We started from a nanobody modelled against the flagellar brake protein YcgR of Thauera aminoaromatica, sitting so that all three CDRs and part of its framework met the target.

The target sequence was: MAELSTPSPASPAPLDGGRGDELEKFTLRGARQILQLLQDLITHRGLITAHTGGGHSFMTAVLKVDEERGRVVLDPSPDPQANRRALAAPRLTCVTQLDGIRIQFPLVGLGEGQDKGRPALFAPLPAEMLRLQRREFYRLQVPLAHELSCLLKAEDLARKPVEVSARVIDIGAGGVAVVVPTGAAEFVIGGTLPACRLALPDGEPIELDLEVRNLNRQTQRNGTEQLRVGLRFAALPRAADTRIQRYIFKTERALNAKARGGL

The starting nanobody was: QWQLVESGGGLVQAGGSLRLSCTASGRTFSSYDMGWYRQTAGNEREWVAYIYSYGSATYADSVKGRFTISRDNAKNTVYLQMNSLKPEDTAVYYCAAGYDYYSEYSDQEESSSWGQGTPVTVSS

This is the structural model for those sequences.
Amino acid sequence: MAELSTPSPASPAPLDGGRGDELEKFTLRGARQILQLLQDLITHRGLITAHTGGGHSFMTAVLKVDEERGRVVLDPSPDPQANRRALAAPRLTCVTQLDGIRIQFPLVGLGEGQDKGRPALFAPLPAEMLRLQRREFYRLQVPLAHELSCLLKAEDLARKPVEVSARVIDIGAGGVAVVVPTGAAEFVIGGTLPACRLALPDGEPIELDLEVRNLNRQTQRNGTEQLRVGLRFAALPRAADTRIQRYIFKTERALNAKARGGL
Amino acid sequence: QWQLVESGGGLVQAGGSLRLSCTASGRTFSSYDMGWYRQTAGNEREWVAYIYSYGSATYADSVKGRFTISRDNAKNTVYLQMNSLKPEDTAVYYCAAGYDYYSEYSDQEESSSWGQGTPVTVSS
């Protein structure tokens, strides 16, 4: 008998990179809309993950928009190797979130220079930006104070079993992203990690199977490199889904109340 | 993974025109952004033009008004129409495909490998 897996309503279906019809309705093409969105990212000091290809990314931010020259100005990495990868890449794929909405856009023609005497990266304004206002792309940014962790049942370089306690940095209905210490385990895209344990603040840890969806060597704003692992819930029992949704909802409400009070 | 083949380069006199082609195989082409780049001896590769999967195009300042990028999704091909060519446009021209926009929870990025390139020489 076929086993029924519970579809997660907010689970990110794997995007086929550049998927046409599904992404078109989330695409901003108007110059005013693009400028406003970039300015909103500046105002909210949004952190941006810039993917340079080859499983590498670095954290950056939009420092300003030069509307007259049609350029964005990005914060360079303190790690020169991350900057070299960015400058050599055919494009940066920039990913961020604003007010719970995933924002994604390419930057091409990246160059280096100075802004007010400080090193900076420059690129032409993107002609299109994705504003993915869709439930399954929502990812709660986990507050550090919650210290959410996921115990991963993985393998080391010698293919011996190893358990790794990984910090959960974001969570949605379809999966988690975690940070793993360098060298703690070996991961393979598409590999399954059975019987992992997700520790939520209320109750027993949730046992679940995870599928490795991406591996990114991510250079942080301070120049250090971490392995970020994107993990999909391979099958999620209803009780586990309910607990995860409750955590997300409760935490969202708490964060929204703080944001209104602290603006 | 992608296999990208550039063609259409050659020798042309200044003021002339040339159309480059880049044909992709291995994946559905229509869903991806595409770009043209060029490299002269002793220099780093520079961006020339970029076409979004939804049809928008953007250009380096040095080629605006002279070059046009376009795509034919039925043929898995992107084109670069180069008009009013200058000796400064002499270079090896490359295309590159974009990669997965939503990489955090999806498959690892697609190849960012370069094609073989097609040489363009613009004589004075």
């Amino acid at each position: 008998m076929a086993e029924l897996s519970t579809p997660s309503p907010a689970s990110p279906a794997p995007l086929d990179g550049g998927r046409g019809d599904e992404l078109e309705k989330f695409t901003l093409r108007g110059a005013r809309q693009i400028l406003q969105l970039l300015q909103d990212l500046i105002t909210h000091r949004g952190l941006i993950t810039a993917h340079t290809g080859g499983g590498h990314s670095f954290m950056t931010a939009v420092l300003k928009v030069d509307e007259e020259r049609g350029r964005v100005v990005l914060d360079p990495s303190p790690d020169p190797q991350a900057n070299r990868r960015a400058l050599a890449a055919p494009r940066l794929t920039c990913v961020t979130q604003l007010d719970g909405i995933r924002i994604q856009f390419p930057l091409v023609g990246l160059g280096e220079g100075q802004d007010k005497g400080r090193p900076a990266l420059f690129a032409p304004l993107p002609a299109e930006m994705l504003r993915l206002q869709r439930r399954e792309f929502y990812r709660l940014q986990v507050p550090l104070a919650h210290e959410l962790s996921c115990l991963l049942k993985a393998e080391d370089l010698a293919r011996k079993p190893v358990e790794v306690s990984a910090r959960v940095i974001d969570i949605g209905a379809g999966g988690v992203a975690v940070v793993v210490p360098t060298g703690a385990a070996e991961f393979v895209i598409g590999g399954t990690l059975p019987a992992c344990r997700l520790a939520l603040p209320d109750g027993e840890p949730i046992e679940l199977d995870l599928e490795v969806r991406n591996l990114n060597r991510q250079t942080q704003r301070n120049g250090t490199e971490q392995l970020r692992v994107g993990l999909r819930f391979a099958a999620l029992p209803r009780a586990a889904d309910t607990r995860i949704q409750r955590y997300i909802f409760k935490t969202e409400r708490a964060l929204n109340a703080k944001a209104r009070g602290g603006l | 993974q992608w296999q990208l083949v550039e063609s259409g380069g050659g020798l042309v006199q200044a003021g002339g025109s040339l159309r480059l082609s880049c044909t992709a195989s291995g994946r559905t082409f229509s869903s991806y952004d595409m770009g043209w780049y060029r490299q002269t001896a002793g220099n780093e590769r520079e961006w020339v033009a970029y076409i979004y999967s939804y049809g928008s195009a953007t250009y380096a300042d040095s080629v605006k008004g002279r070059f046009t990028i376009s795509r034919d999704n039925a043929k898995n091909t992107v084109y670069l129409q180069m008009n009013s060519l200058k000796p400064e446009d002499t270079a090896v021209y490359y295309c590159a495909a974009g990669y997965d926009y939503y990489s955090e929870y999806s498959d690892q990025e697609e190849s960012s490998s370069w094609g073989q390139g097609t040489p363009v020489t613009v004589s004075s």

Every structure, and every verdict on whether a mutation helped, hurt or maintained binding, was computed rather than measured. Residues were numbered sequentially along each chain, without an antibody numbering scheme.

In the framework, Y37 and W114 rested against target P90, while W47 covered target V108 and G109. CDR1 touched target R19. CDR2 laid Y50 and Y52 against target P106, reached target G20 and E24 with Y54, and hydrogen-bonded to target E128 through S56. In CDR3, E104 formed salt bridges with target R102 and R228, and Y105 hydrogen-bonded to target R139. Each mutant was made from the best design so far, which I will call the parent sequence.

Y101Q, in CDR3, ranked about the same as the parent sequence. Glutamine gave up the ring's contact with target L130 but kept the backbone hydrogen bond to target Q104, suggesting that the ring was dispensable in this setting. The parent sequence stayed as it was.

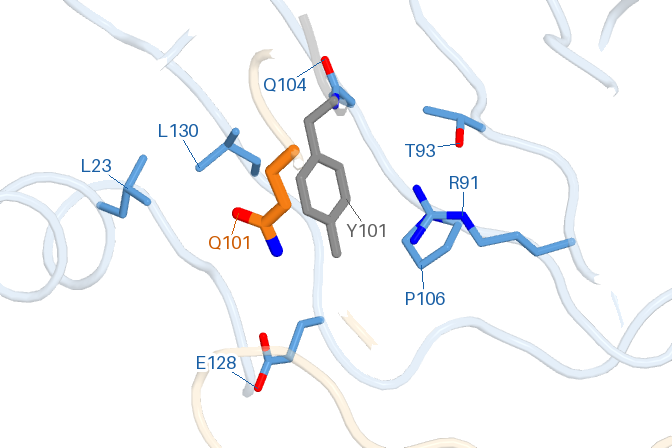
Y101Q is shown with the old side chain in gray, the new one in orange, and target residues, including Q104 and L130, in blue. Only one of the repeated predictions is pictured each time, with dashes for its possible hydrogen bonds; some don't hold up in repeat predictions, and the text doesn't count them.

D107W+S112L was predicted to bind more weakly. Neither CDR3 position had held a steady target contact, and the mutant could not be placed reliably, so contacts could not explain the loss. Either larger hydrophobic side chain might have been responsible, and both were dropped.

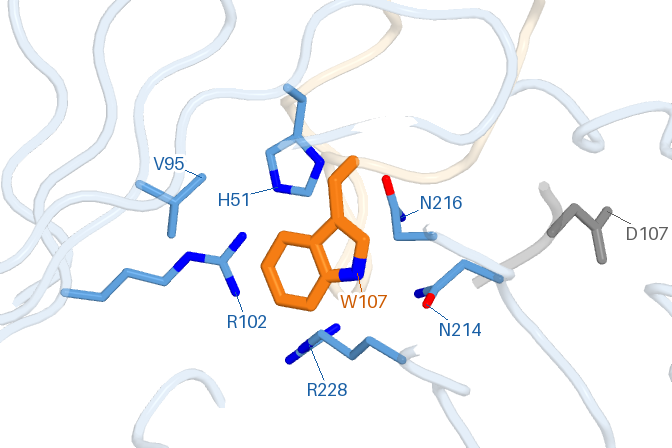
D107W is shown near target H51, V95 and R102, with the old binder laid onto the new pose.

A57T+D107L ranked far better and became the parent sequence. Neither original residue had engaged the target steadily. Now T57 in CDR2 grazed target A127, and L107 lay against target H51. The pose shifted, bringing binder Y52 against target P126 and moving binder Y101 from target L130 to P106. Leucine may have suited the histidine ring better than a strongly hydrated aspartate, but neither mutation was tried alone, so the credit belonged to the pair.

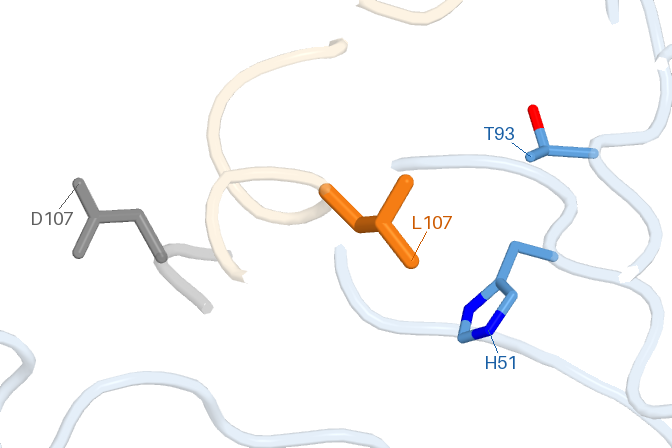
D107L is shown beside target H51 and T93, with the old binder laid onto the new pose.

With E110Y, the modelled interface deteriorated sharply, and the glutamate stayed. This CDR3 residue had formed a salt bridge with target R91, whereas tyrosine lay against target E22, L23 and F137 in a different pose. The charge pair had plausibly helped orient the loop, and the new aromatic contacts apparently did not compensate.

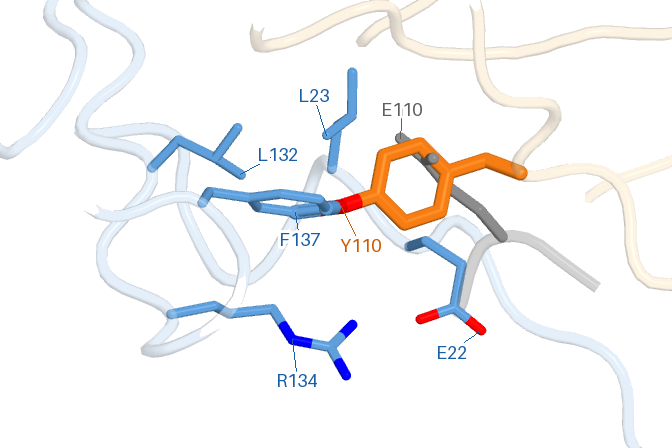
E110Y appears with target E22, L23 and F137, the old binder overlaid on the new pose.

Y54D, in CDR2, was predicted to be severely damaging and was set aside. Tyrosine had hydrogen-bonded to the backbone of target G20 and E24 and leaned on target L23, T27 and R29. With aspartate, no dependable binding arrangement emerged. One possible cause was the negative charge introduced near target E24 and E128.

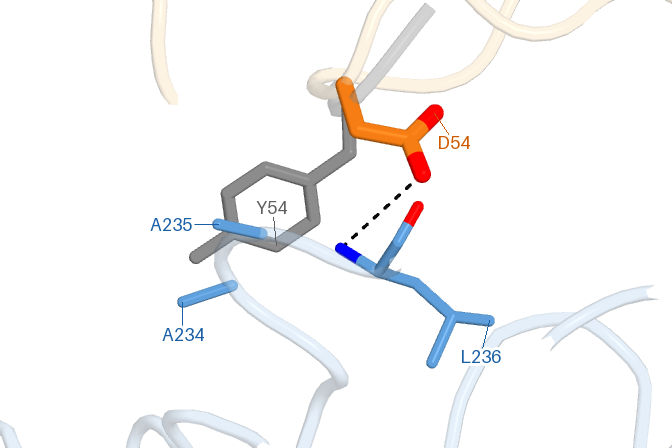
Y54D appears with target A234, A235 and L236, the old binder overlaid on the new pose.

Y54G ranked slightly better and was carried forward. Glycine surrendered the tyrosine's hydrogen bonds and only brushed target R19, R29 and E128, while a shift in pose brought binder E104 against target R139. The ring was therefore unnecessary, which suggested that the aspartate's trouble lay in what it added. Glycine may have given the loop room to settle.

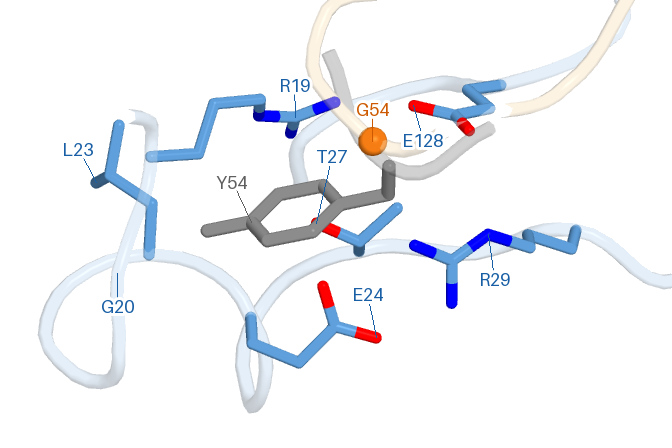
Y54G is shown among target R19, E24, R29 and E128.

The S56N mutant was predicted to bind more weakly, so serine remained. Serine had hydrogen-bonded to target E128; asparagine still touched that residue but bonded to the backbone of target A127 instead. The pose moved, and binder E104 and Q108 lost their packing with target R139 and N214, respectively. The short hydroxyl seemed the better fit for the glutamate.

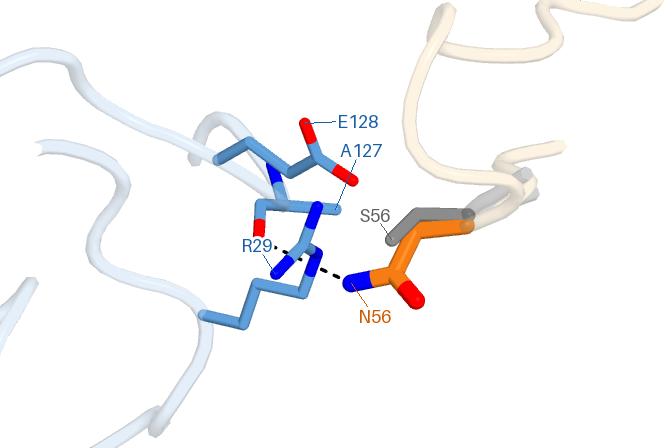
S56N is shown beside target R29, A127 and E128.

S112N left the ranking essentially unchanged and was not adopted. Where serine had skimmed target G53 and P90, asparagine sat more closely against both and hydrogen-bonded to the backbone of target T52. Elsewhere, contacts with target G18 and R91 appeared while some CDR3 packing disappeared, so gains and losses may have cancelled.

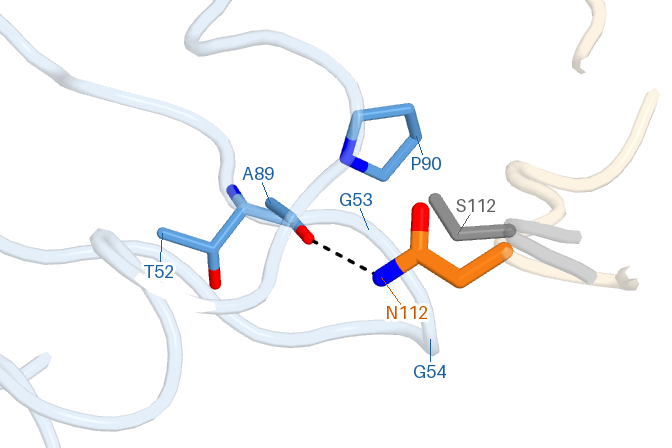
S112N is shown near target T52, G53 and P90.

E104W was predicted to be tolerated, with no gain to carry forward. Glutamate had formed salt bridges with target R139 and R228 and a backbone hydrogen bond to target N214. In a shifted pose, tryptophan met target L132 and F137, and its backbone bonded to target R102. Hydrophobic contact apparently stood in for charge pairing.

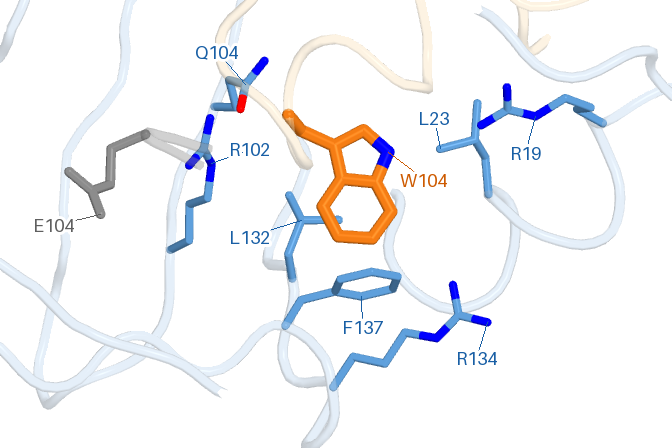
E104W appears with target R102, L132 and F137, the old binder superimposed on the new pose.

Y105H ranked far worse and was discarded. Tyrosine had nestled among target R139, G174, G175 and R213, with a backbone hydrogen bond to that last arginine. The histidine mutant had no reliable placement. A reasonable inference was that the smaller, more polar ring could not fill this surface of arginines and glycines.

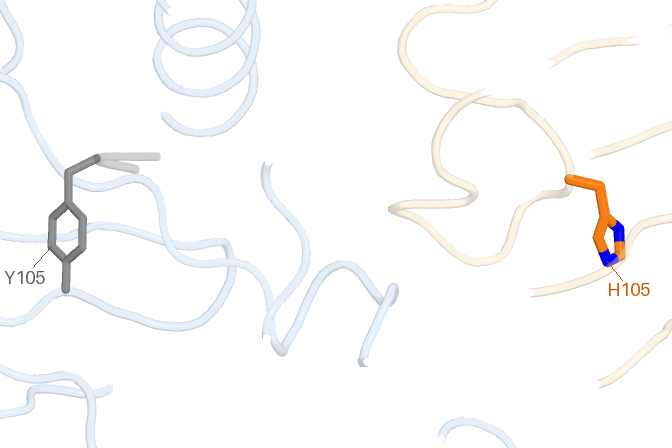
Y105H is shown with the old binder laid onto the new pose and no target residue close enough to draw.

With S112D, the modelled interface improved, giving a new parent sequence. Serine had lightly touched target G53 and P90, and aspartate made equally faint contact with target G53 and G54, so local contacts did not explain the gain. The effect may have been indirect, since the pose shifted and the backbone of binder S106 gained a hydrogen bond to target N214.

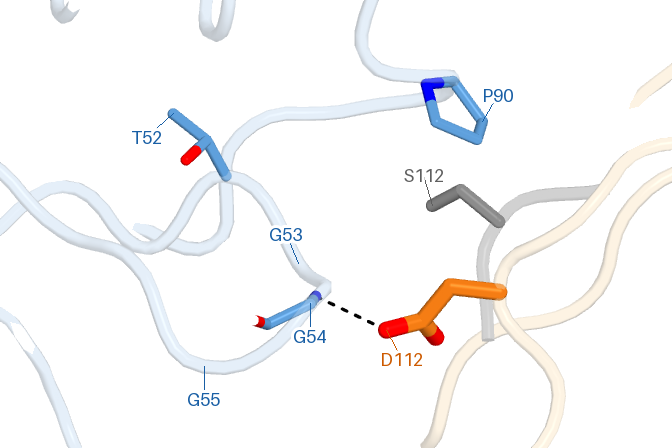
S112D is shown near target G53, G54 and P90.

Y99T, also in CDR3, ranked level with the parent sequence, which kept its tyrosine. Threonine exchanged the ring's contact with target G17 for a hydrogen bond to the backbone of target G18. Its own backbone still bonded to target R91, an interaction that apparently needed no aromatic side chain.

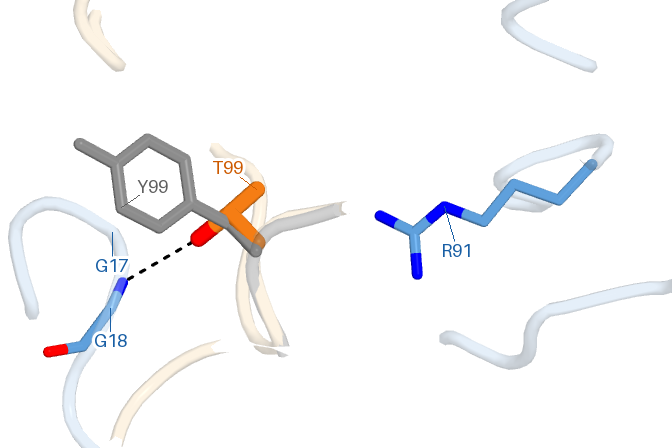
Y99T is shown with target G17, G18 and R91.

G54R probably ranked worse, and glycine was retained. Glycine had scarcely reached target R29 and E128. Arginine made a salt bridge with target E128 and a hydrogen bond to target T27, but also put its positive charge close to target R29. That repulsion may have outweighed the gains, as may the loosening of CDR3 contacts with target N214 and G175.

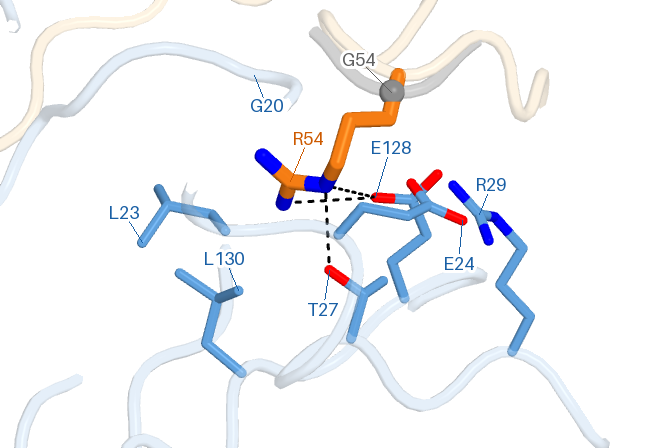
G54R is shown among target T27, R29 and E128.

S56K+D112Q was predicted to be damaging and was not kept. Lysine lay along target R29, A127 and E128 but lost serine's hydrogen bonds to that glutamate. Glutamine rested on target P90, whereas aspartate had hovered by target G53 and G54. Binder E104 also lost its salt bridge with target R139. The missing bonds at position 56 echoed S56N, although the blame could not be assigned to either mutation alone.

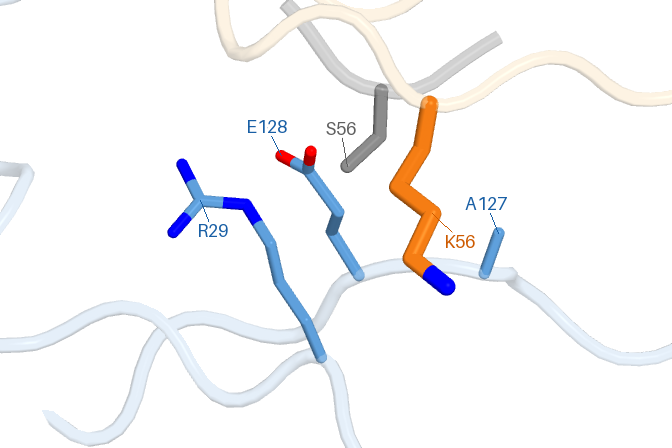
S56K is shown beside target R29, A127 and E128.

The best design of the series thus carried Y54G+A57T+D107L+S112D. It ranked far better than the start, and its interface was predicted with confidence.

Its sequence was: QWQLVESGGGLVQAGGSLRLSCTASGRTFSSYDMGWYRQTAGNEREWVAYIYSGGSTTYADSVKGRFTISRDNAKNTVYLQMNSLKPEDTAVYYCAAGYDYYSEYSLQEESDSWGQGTPVTVSS

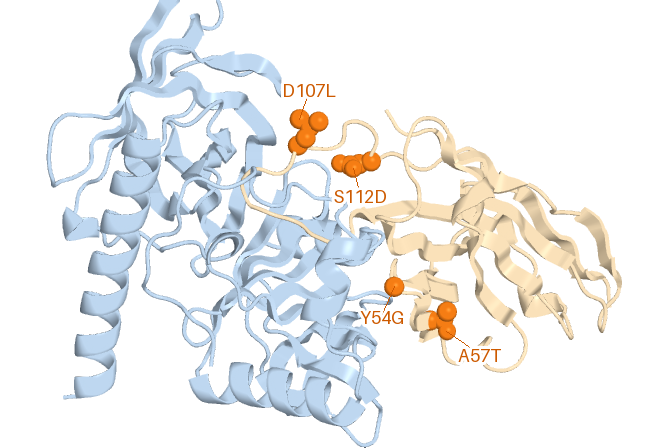
The whole final complex is shown with the target in pale blue, the binder in pale orange, and side chains that differ from the start as orange spheres.

So what did this target want from a binder? The predictions favored a broad aromatic footing, with binder Y37 and W114 on target P90, W47 on target V108, and Y50 and Y52 on target P106, although these positions were never varied. In CDR3, they favored tyrosine at 105 against target R139, G174, G175 and R213, flanked by backbone hydrogen bonds to the target strand from R213 to L215. They preferred glutamate to tyrosine at binder position 110, and aspartate at 112 for reasons that remained unclear. Leucine at 107, which ended up against target R213, was favored together with threonine at 57. In CDR2, small residues did best: glycine at 54, and serine at 56 to bond with target E128.

Binder positions 99, 101 and 104 each accepted a quite different side chain. The changes to avoid, according to the predictions, were histidine at 105, tyrosine at 110, longer side chains at 56, the bulky pair D107W+S112L, and charge at 54, clearly for aspartate and probably for arginine.